The target, a LysR family transcriptional regulator from Leuconostoc (possibly a single domain of it), had the sequence: MNIWQLQILTHLAELGTMNRVAEALFVSPATISQQLKDLEDDLELTLIEKQGRKVYLNQTGQELVERAQPVLSELETIENDFKTRQSEITGIVRIATFTSALNSILIPVIKRLIKLFQV

The starting design, a 65-residue minibinder, had the sequence: SMLEMLEFLMAALEINKKEDTAAYELAEKYPKESKKAMKNIEKQLKEIDETLEEGEAMKEKVENN

Predicted complex (target, then binder):
């Protein structure tokens, strides 16, 4: 079982057909079918049932999708955090530099005003 | 007036406190990479707080007289 197979299964639950999943992921319907078969073989479970020409997730398949969604979401969060790390570190340094410069002006002026009131 | 000037400058310093606090919270995500910045921000926040306390005490003293 791998992340790619879980993403395919989740898209099938949302999009309803192998062709729509294949279009969304820019691969052939045969690739989608093979990945789902490999997932079923690896888990030793049936997740997808065919009734005539229709293909759908069974109850086990739907449960797997529900369990997989928070995992896939957290993986995306991790990837995004690391992609933005350098930008955020640079922003921290810029903000700290800017506020330090402003404080170096504001604080002495405020302290001088306070001393003028004490006379 | 000088009291109005003091109040204006203290309000500007409060804005800088908010910016430094937000930057510190973000820096906590990267403690190794932001260690120097966190130390600088901590020093700045301490200096801001001391200055605002002095300014408020003076403002109260003037207003009560």
């Amino acid at each position: 079982m791998n992340i790619w197979q879980l993403q395919i299964l989740t898209h099938l639950a949302e999009l309803g057909t192998m062709n729509r999943v294949a279009e969304a992921l820019f691969v052939s319907p045969a690739t989608i079918s093979q990945q789902l078969k490999d997932l079923e073989d690896d888990l030793e479970l049936t997740l997808i049932e065919k009734q005539g020409r229709k293909v759908y997730l069974n109850q086990t398949g739907q449960e797997l999708v529900e369990r997989a969604q928070p995992v896939l979401s957290e993986l995306e969060t991790i990837e995004n955090d690391f992609k933005t790390r350098q930008s955020e570190i640079t922003g921290i340094v810029r903000i700290a530099t800017f506020t330090s410069a402003l404080n170096s002006i504001l604080i002495p002026v405020i302290k001088r005003l306070i001393k003028l009131f004490q006379v | 007036s000088m009291l109005e000037m003091l109040e204006f400058l203290m309000a500007a310093l409060e804005i800088n406190k908010k910016e430094d606090t937000a930057a510190y919270e973000l820096a906590e995500k990267y403690p190794k990479e932001s260690k120097k910045a966190m130390k600088n921000i901590e020093k700045q926040l301490k200096e801001i707080d001391e200055t605002l306390e002095e300014g408020e005490a003076m403002k109260e003293k003037v207003e009560n007289n």

Two binder helices, joined by a loop, lay along the target from Arg85 to Gln118. Charged Arg85 and Glu88 marked one end of this site, polar Thr99, Ser100 and Asn103 its middle, and a hydrophobic surface from Leu106 to Phe117 the other end. All structures and binding outcomes here were computed, not measured. Each step was compared with the reference, the best design so far. Replaced residues belong to the binder, and the residues they touched to the target.

The first step combined Tyr30Glu and Glu54Ala. Tyr30, in the loop, had packed against Arg85, Glu88 and Ile89 and hydrogen-bonded to Glu88, while Glu54 only grazed Lys111 and Ile114. Computed binding fell sharply. Glu30 formed a salt bridge with Arg85 but lost Glu88 and Ile89, and binder Lys29 lost its bridge to Glu88. A carboxylate probably substituted poorly for a ring beside an acidic residue.

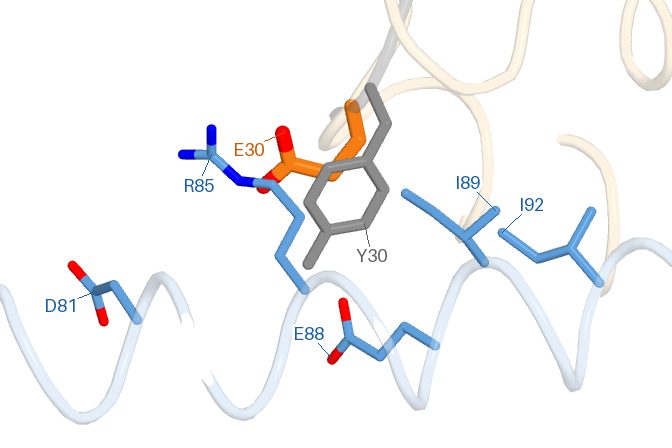
Tyr30Glu near target Arg85, Glu88 and Ile89, with the old side chain gray, the new one orange and target residues blue. Each close-up shows one of several predicted models, with close polar atoms joined by dashes; the text goes by what most predictions agree on, which may be fewer bonds.

Tyr30His, Asn40His and Met58Ala followed. Besides the loop tyrosine, these affected Asn40, which brushed Ala96 and Ser100, and Met58, which rested on Ile114, Phe117 and Gln118. Predicted binding was essentially unchanged, and the reference stood. His30 preserved the Ile89 packing and the Glu88 hydrogen bond, suggesting that another polar ring could serve. Ala58 retained only Ile114.

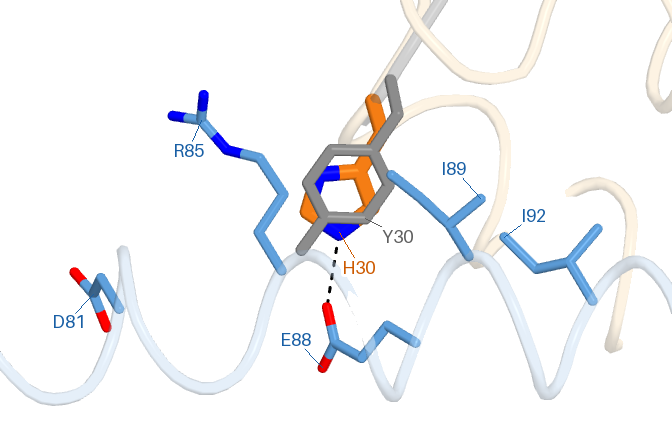
Tyr30His near target Arg85, Glu88 and Ile89.

Next came Ala12Asn, Leu26Val, Ala37Val and Ile48Ala. Ala12 had touched Leu106, Leu26 had touched Glu88 and Ile92, Ala37 had skimmed Ile92, and Ile48 had lain against Asn103. The modelled interaction became stronger, and this design became the reference. Asn12 and Val26 kept their predecessors' partners, Val37 packed against Ile92 and Val93, and Ala48 barely reached the target. The added hydrophobic packing may have helped, although no replacement was isolated.

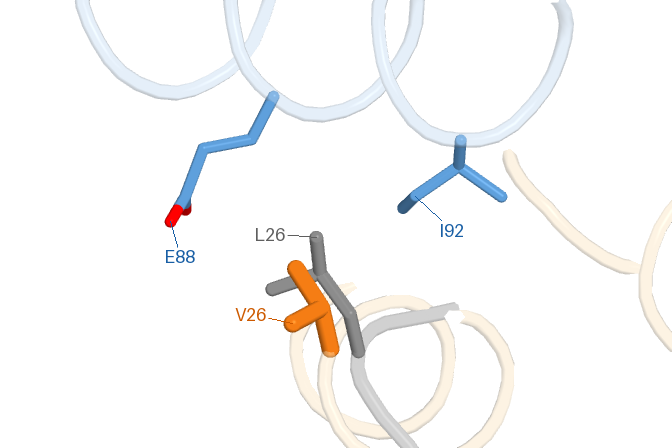
Leu26Val beside target Glu88 and Ile92.

Leu3Asp, Met5Ala and Met58Ser altered residues that had, respectively, grazed Phe117, packed against Leu113, and covered Ile114, Phe117 and Gln118. Predicted binding was greatly reduced, and no reliable complex emerged. Since alanine had been tolerated at 58, simultaneous losses around this hydrophobic end seemed likelier to be responsible than shortening Met58 alone.

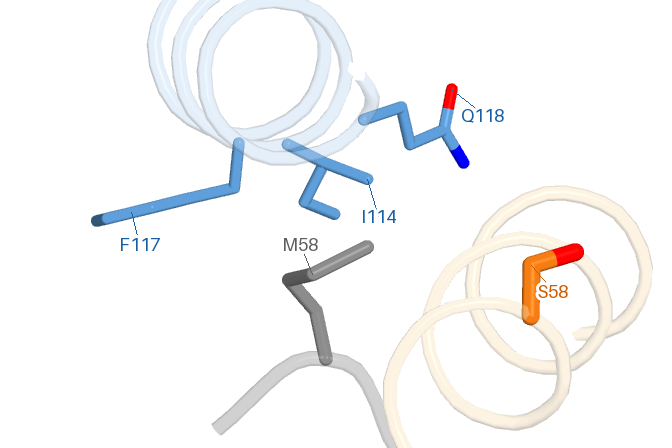
Met58Ser, overlaid on the earlier pose, with target Ile114, Phe117 and Gln118.

The fifth step introduced Leu9Asp, Asn16Ala, Ala23Ser and Glu33Ser. Leu9 had contacted Val109 and Ile110, and Asn16 had touched Thr99 and Leu102 and hydrogen-bonded to Asn103. Ala23 had met Ile95, while Glu33 had paired with Arg85 and touched Ile89. Computed binding dropped steeply. Asp9 kept only Ile110, and the other three made little or no contact. Placing a charge against hydrophobic side chains was plausibly one of several costs.

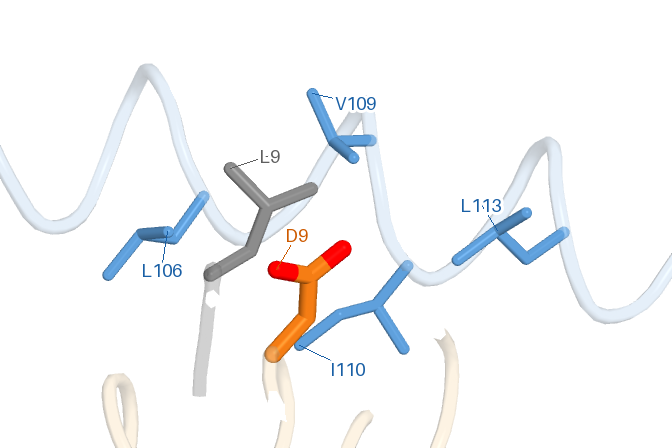
Leu9Asp among target Leu106, Val109, Ile110 and Leu113.

Leu13Ala and Tyr30Gln removed a leucine lying on Ile107 and Ile110, together with the ring beside Arg85, Glu88 and Ile89. The modelled interaction became far weaker, with no dependable placement of the binder. Losing packing at two distant points may have left too little to anchor it.

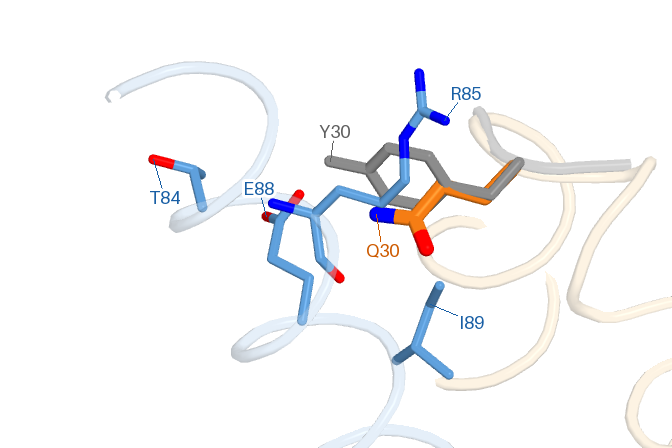
Tyr30Gln, overlaid on the earlier pose, with target Arg85, Glu88 and Ile89.

Glu33Val and Gln44Arg replaced the salt-bridge partner of Arg85 and a glutamine hydrogen-bonded to Thr99 and Ser100. Computed binding went down. Val33 kept only Ile89. Arg44 hydrogen-bonded to Thr99 and the Ala96 backbone, but binder Val37 and Ile41 lost their packing on Val93 and Ala96. The new bond apparently did not repay the lost ion pair and packing.

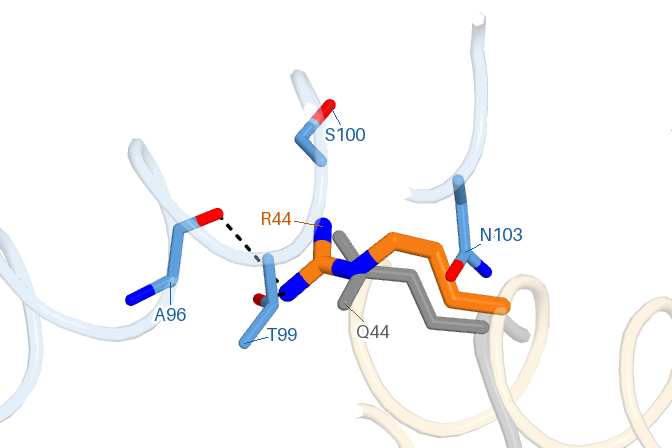
Gln44Arg near target Ala96, Thr99, Ser100 and Asn103.

With Met5Phe and Glu47Trp, aromatic rings replaced side chains that had touched Leu113 and Ile107, respectively. Predicted binding held level, leaving the reference in place. Phe5 still met Leu113, and Trp47 spread across Asn103, Ser104 and Ile107. Both positions seemed to accept bulk without rewarding it.

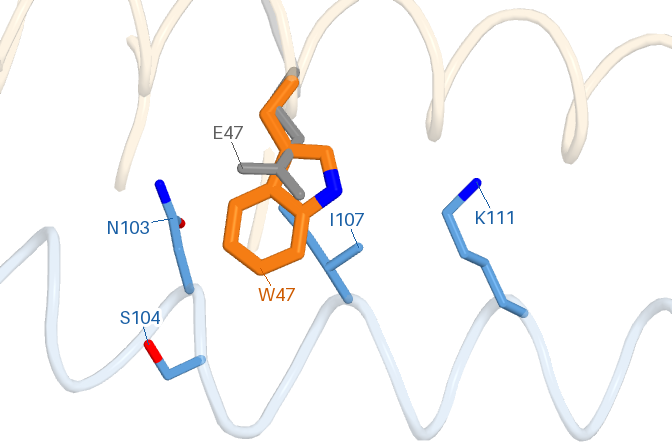
Glu47Trp near target Asn103, Ser104 and Ile107.

The ninth step paired Glu19Met with the reversion Val37Ala. Glu19 had scarcely touched Ile95 and Thr99, whereas Val37 had packed against Ile92 and Val93. Predicted binding improved, giving a new reference in a shifted pose. Met19 now lay among target Leu6, Ala68, Val71 and Leu72, and Ala37 sat against Leu43 and Glu44, with a backbone hydrogen bond to the latter. Binder Phe8 gained Phe82, Val93 and Ala96. Exchanging a charge for a flexible nonpolar chain probably favored this additional hydrophobic surface, though the reversion may have contributed.

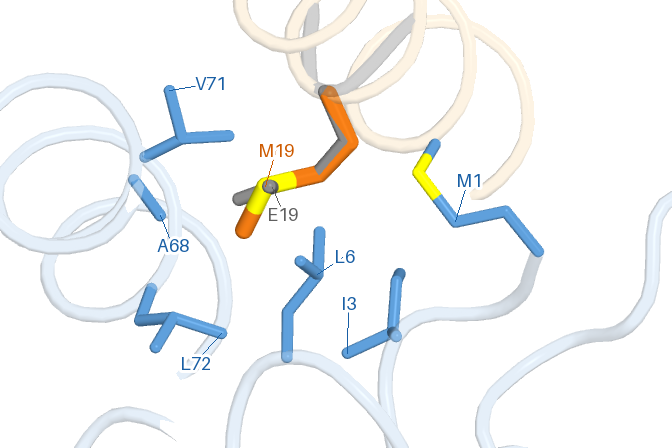
Glu19Met, with the old binder overlaid on the new pose, near target Leu6, Ala68, Val71 and Leu72.

Leu6Lys and Asn16His were then tried. Binder Leu6 had packed against Leu113 and Phe117, and Asn16 had touched Asn103 and hydrogen-bonded to the Ala101 backbone. Computed binding went down markedly, and the binder adopted a different pose. His16 bonded to Asn103 and reached Ile107 and Ile110, but Lys6 merely grazed Gln118. Lysine was presumably ill suited to the hydrophobic patch that leucine had covered.

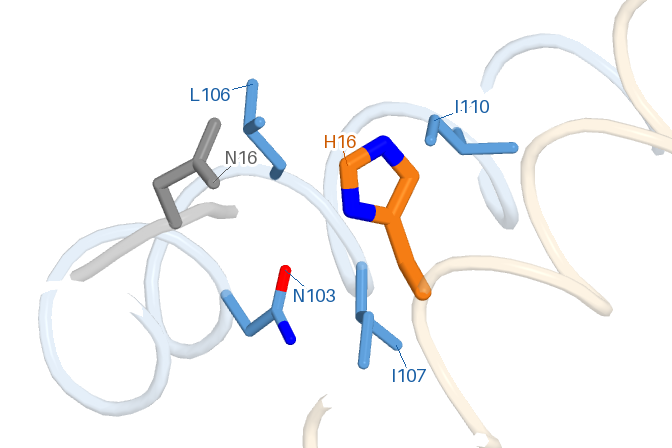
Asn16His, with the old binder overlaid on the new pose, near target Asn103, Ile107 and Ile110.

Phe8Ile and Met19Val shortened two side chains. Phe8 had spanned Ile78, Phe82, Ile92, Val93 and Ala96, and Met19 had occupied its patch around Val71. The modelled interaction weakened. Ile8 touched only Phe82 and Ile89, and Val19 only target Ile3 and Leu6. These β-branched residues may have lacked the necessary reach.

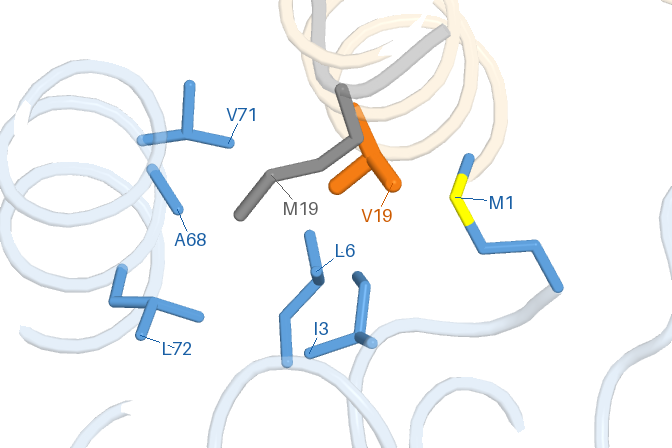
Met19Val near target Ile3, Leu6, Ala68, Val71 and Leu72.

The twelfth step comprised Glu4His, Glu7Asp, Ala11Phe and Ser34Val. Glu4 had hydrogen-bonded to Gln86, while Glu7, Ala11 and Ser34 had rested on Phe82, Ile78 and Leu45, respectively. Predicted binding was severely reduced, and the complex could not be modelled with confidence. Crowding by Phe11 was conceivable, but no contacts were available to establish a cause.

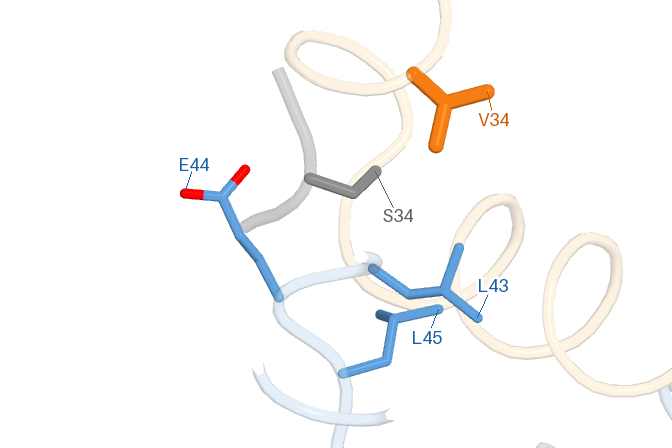
Ser34Val, overlaid on the earlier pose, with target Leu43, Glu44 and Leu45.

Phe8Ile was tried again with Asn16Gln, altering the ring around Phe82 and the amide bonded to the Ala101 backbone. Computed binding barely moved, and the reference was retained. Ile8 packed against Phe82, Ile89 and Val93, while Gln16 only brushed Met1 and Thr97. The hydrogen bond thus appeared dispensable, and Met19Val became the likelier cause of the earlier decline with Ile8.

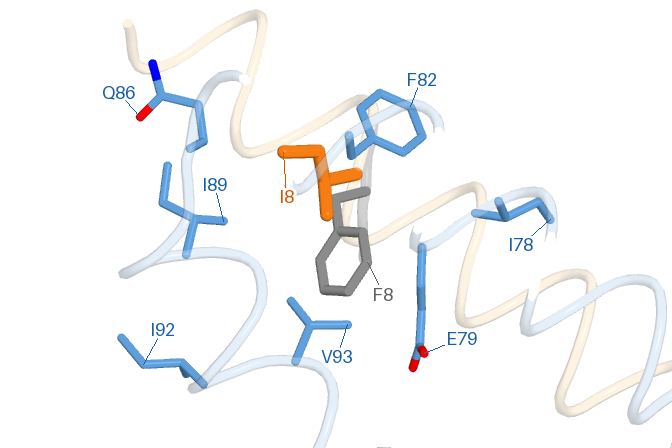
Phe8Ile near target Ile78, Phe82, Ile89 and Val93.

Ile15Leu and Tyr30Arg came next. Ile15 had contacted Val71, Glu74, Leu75 and Ile78, and Tyr30 by now lay on Leu45 and hydrogen-bonded to Thr60. Predicted binding was reduced, and the pose moved. Leu15 had no stable partner, and binder Phe8 lost Phe82, Val93 and Ala96. Arg30 formed salt bridges with Asp81 and Glu88, close to the like-charged Arg85. These ion pairs apparently could not offset the hydrophobic losses.

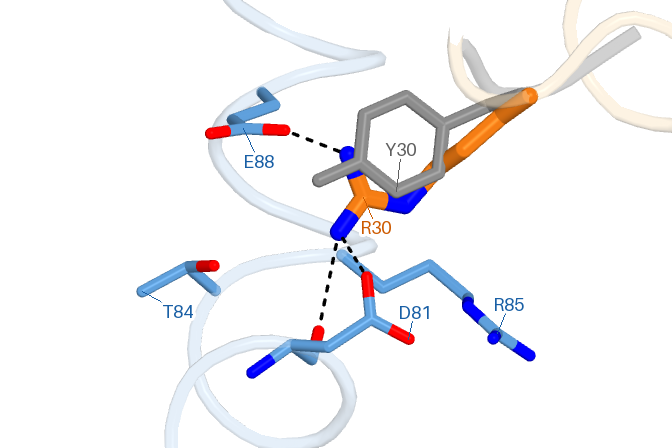
Tyr30Arg, with the old binder overlaid on the new pose, near target Asp81, Arg85 and Glu88.

Phe8Tyr, Ala48Ile and Met58Glu changed the ring around Phe82, an alanine barely reaching Ile107, and the methionine on Ile114, Phe117 and Gln118. The modelled interaction grew much weaker and yielded no trustworthy pose. A carboxylate facing hydrophobic residues made Glu58 a plausible, though unproven, cause.

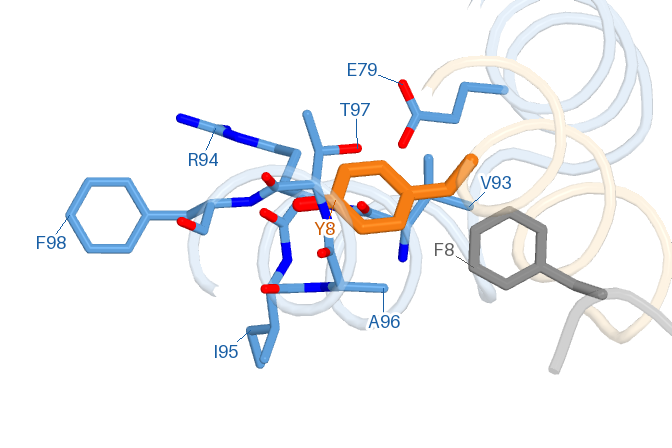
Phe8Tyr, overlaid on the earlier pose, with target Glu79, Val93 and Ala96.

Phe8Tyr was also combined with Asn12Met and Asp20Phe. Phe8 had filled the site around Phe82, Asn12 had touched Leu106, and Asp20 had hydrogen-bonded to Asn103. Computed binding went up, and the design became the reference. Tyr8 packed against Ile78, Phe82 and Val93, Met12 bridged Leu75 and Leu106, and Phe20 met Met1. Broader hydrophobic coverage was the likely benefit, and tyrosine at 8 was evidently acceptable in this combination.

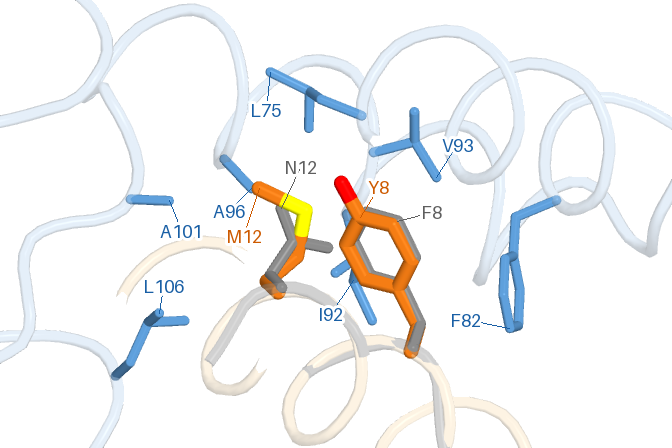
Phe8Tyr and Asn12Met near target Leu75, Phe82, Val93 and Leu106.

This was the best design overall, with a confidently modelled interface and predicted binding far above that of the start. It carried Phe8Tyr, Ala12Met, Glu19Met, Asp20Phe, Leu26Val and Ile48Ala, giving the sequence: SMLEMLEYLMAMLEINKKMFTAAYEVAEKYPKESKKAMKNIEKQLKEADETLEEGEAMKEKVENN

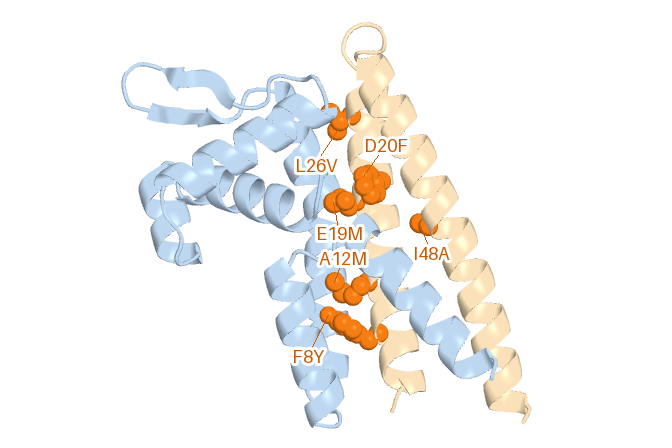
The final complex, with the target pale blue, the binder pale orange and side chains differing from the start as orange spheres.

Overall, the predictions favored a long, largely nonpolar face on the binder's first helix. Met2, Met5, Leu6, Leu9 and Leu13, supported by Met58 on the second helix, covered the target from Leu106 to Phe117. A bulky hydrophobic or aromatic residue at binder position 8 suited target Phe82 and Val93, and methionine at 12 linked Leu75 and Leu106. Isoleucine at 15 suited target Leu75 and Ile78, while a long nonpolar chain at 19 reached the target's N-terminus. At 30, a hydrogen-bonding ring was preferred, with tyrosine ultimately meeting target Leu45 and Thr60. Salt bridges from binder Glu7, Lys18, Glu25 and Lys29 to target Arg85, Glu74, Arg67 and Glu63 lined the edge. Although replacements were always tested in groups, the predictions argued against charges at binder positions 6, 9, 30 and 58, shortening at 13 or 19, and trading hydrophobic packing for additional polar bonds.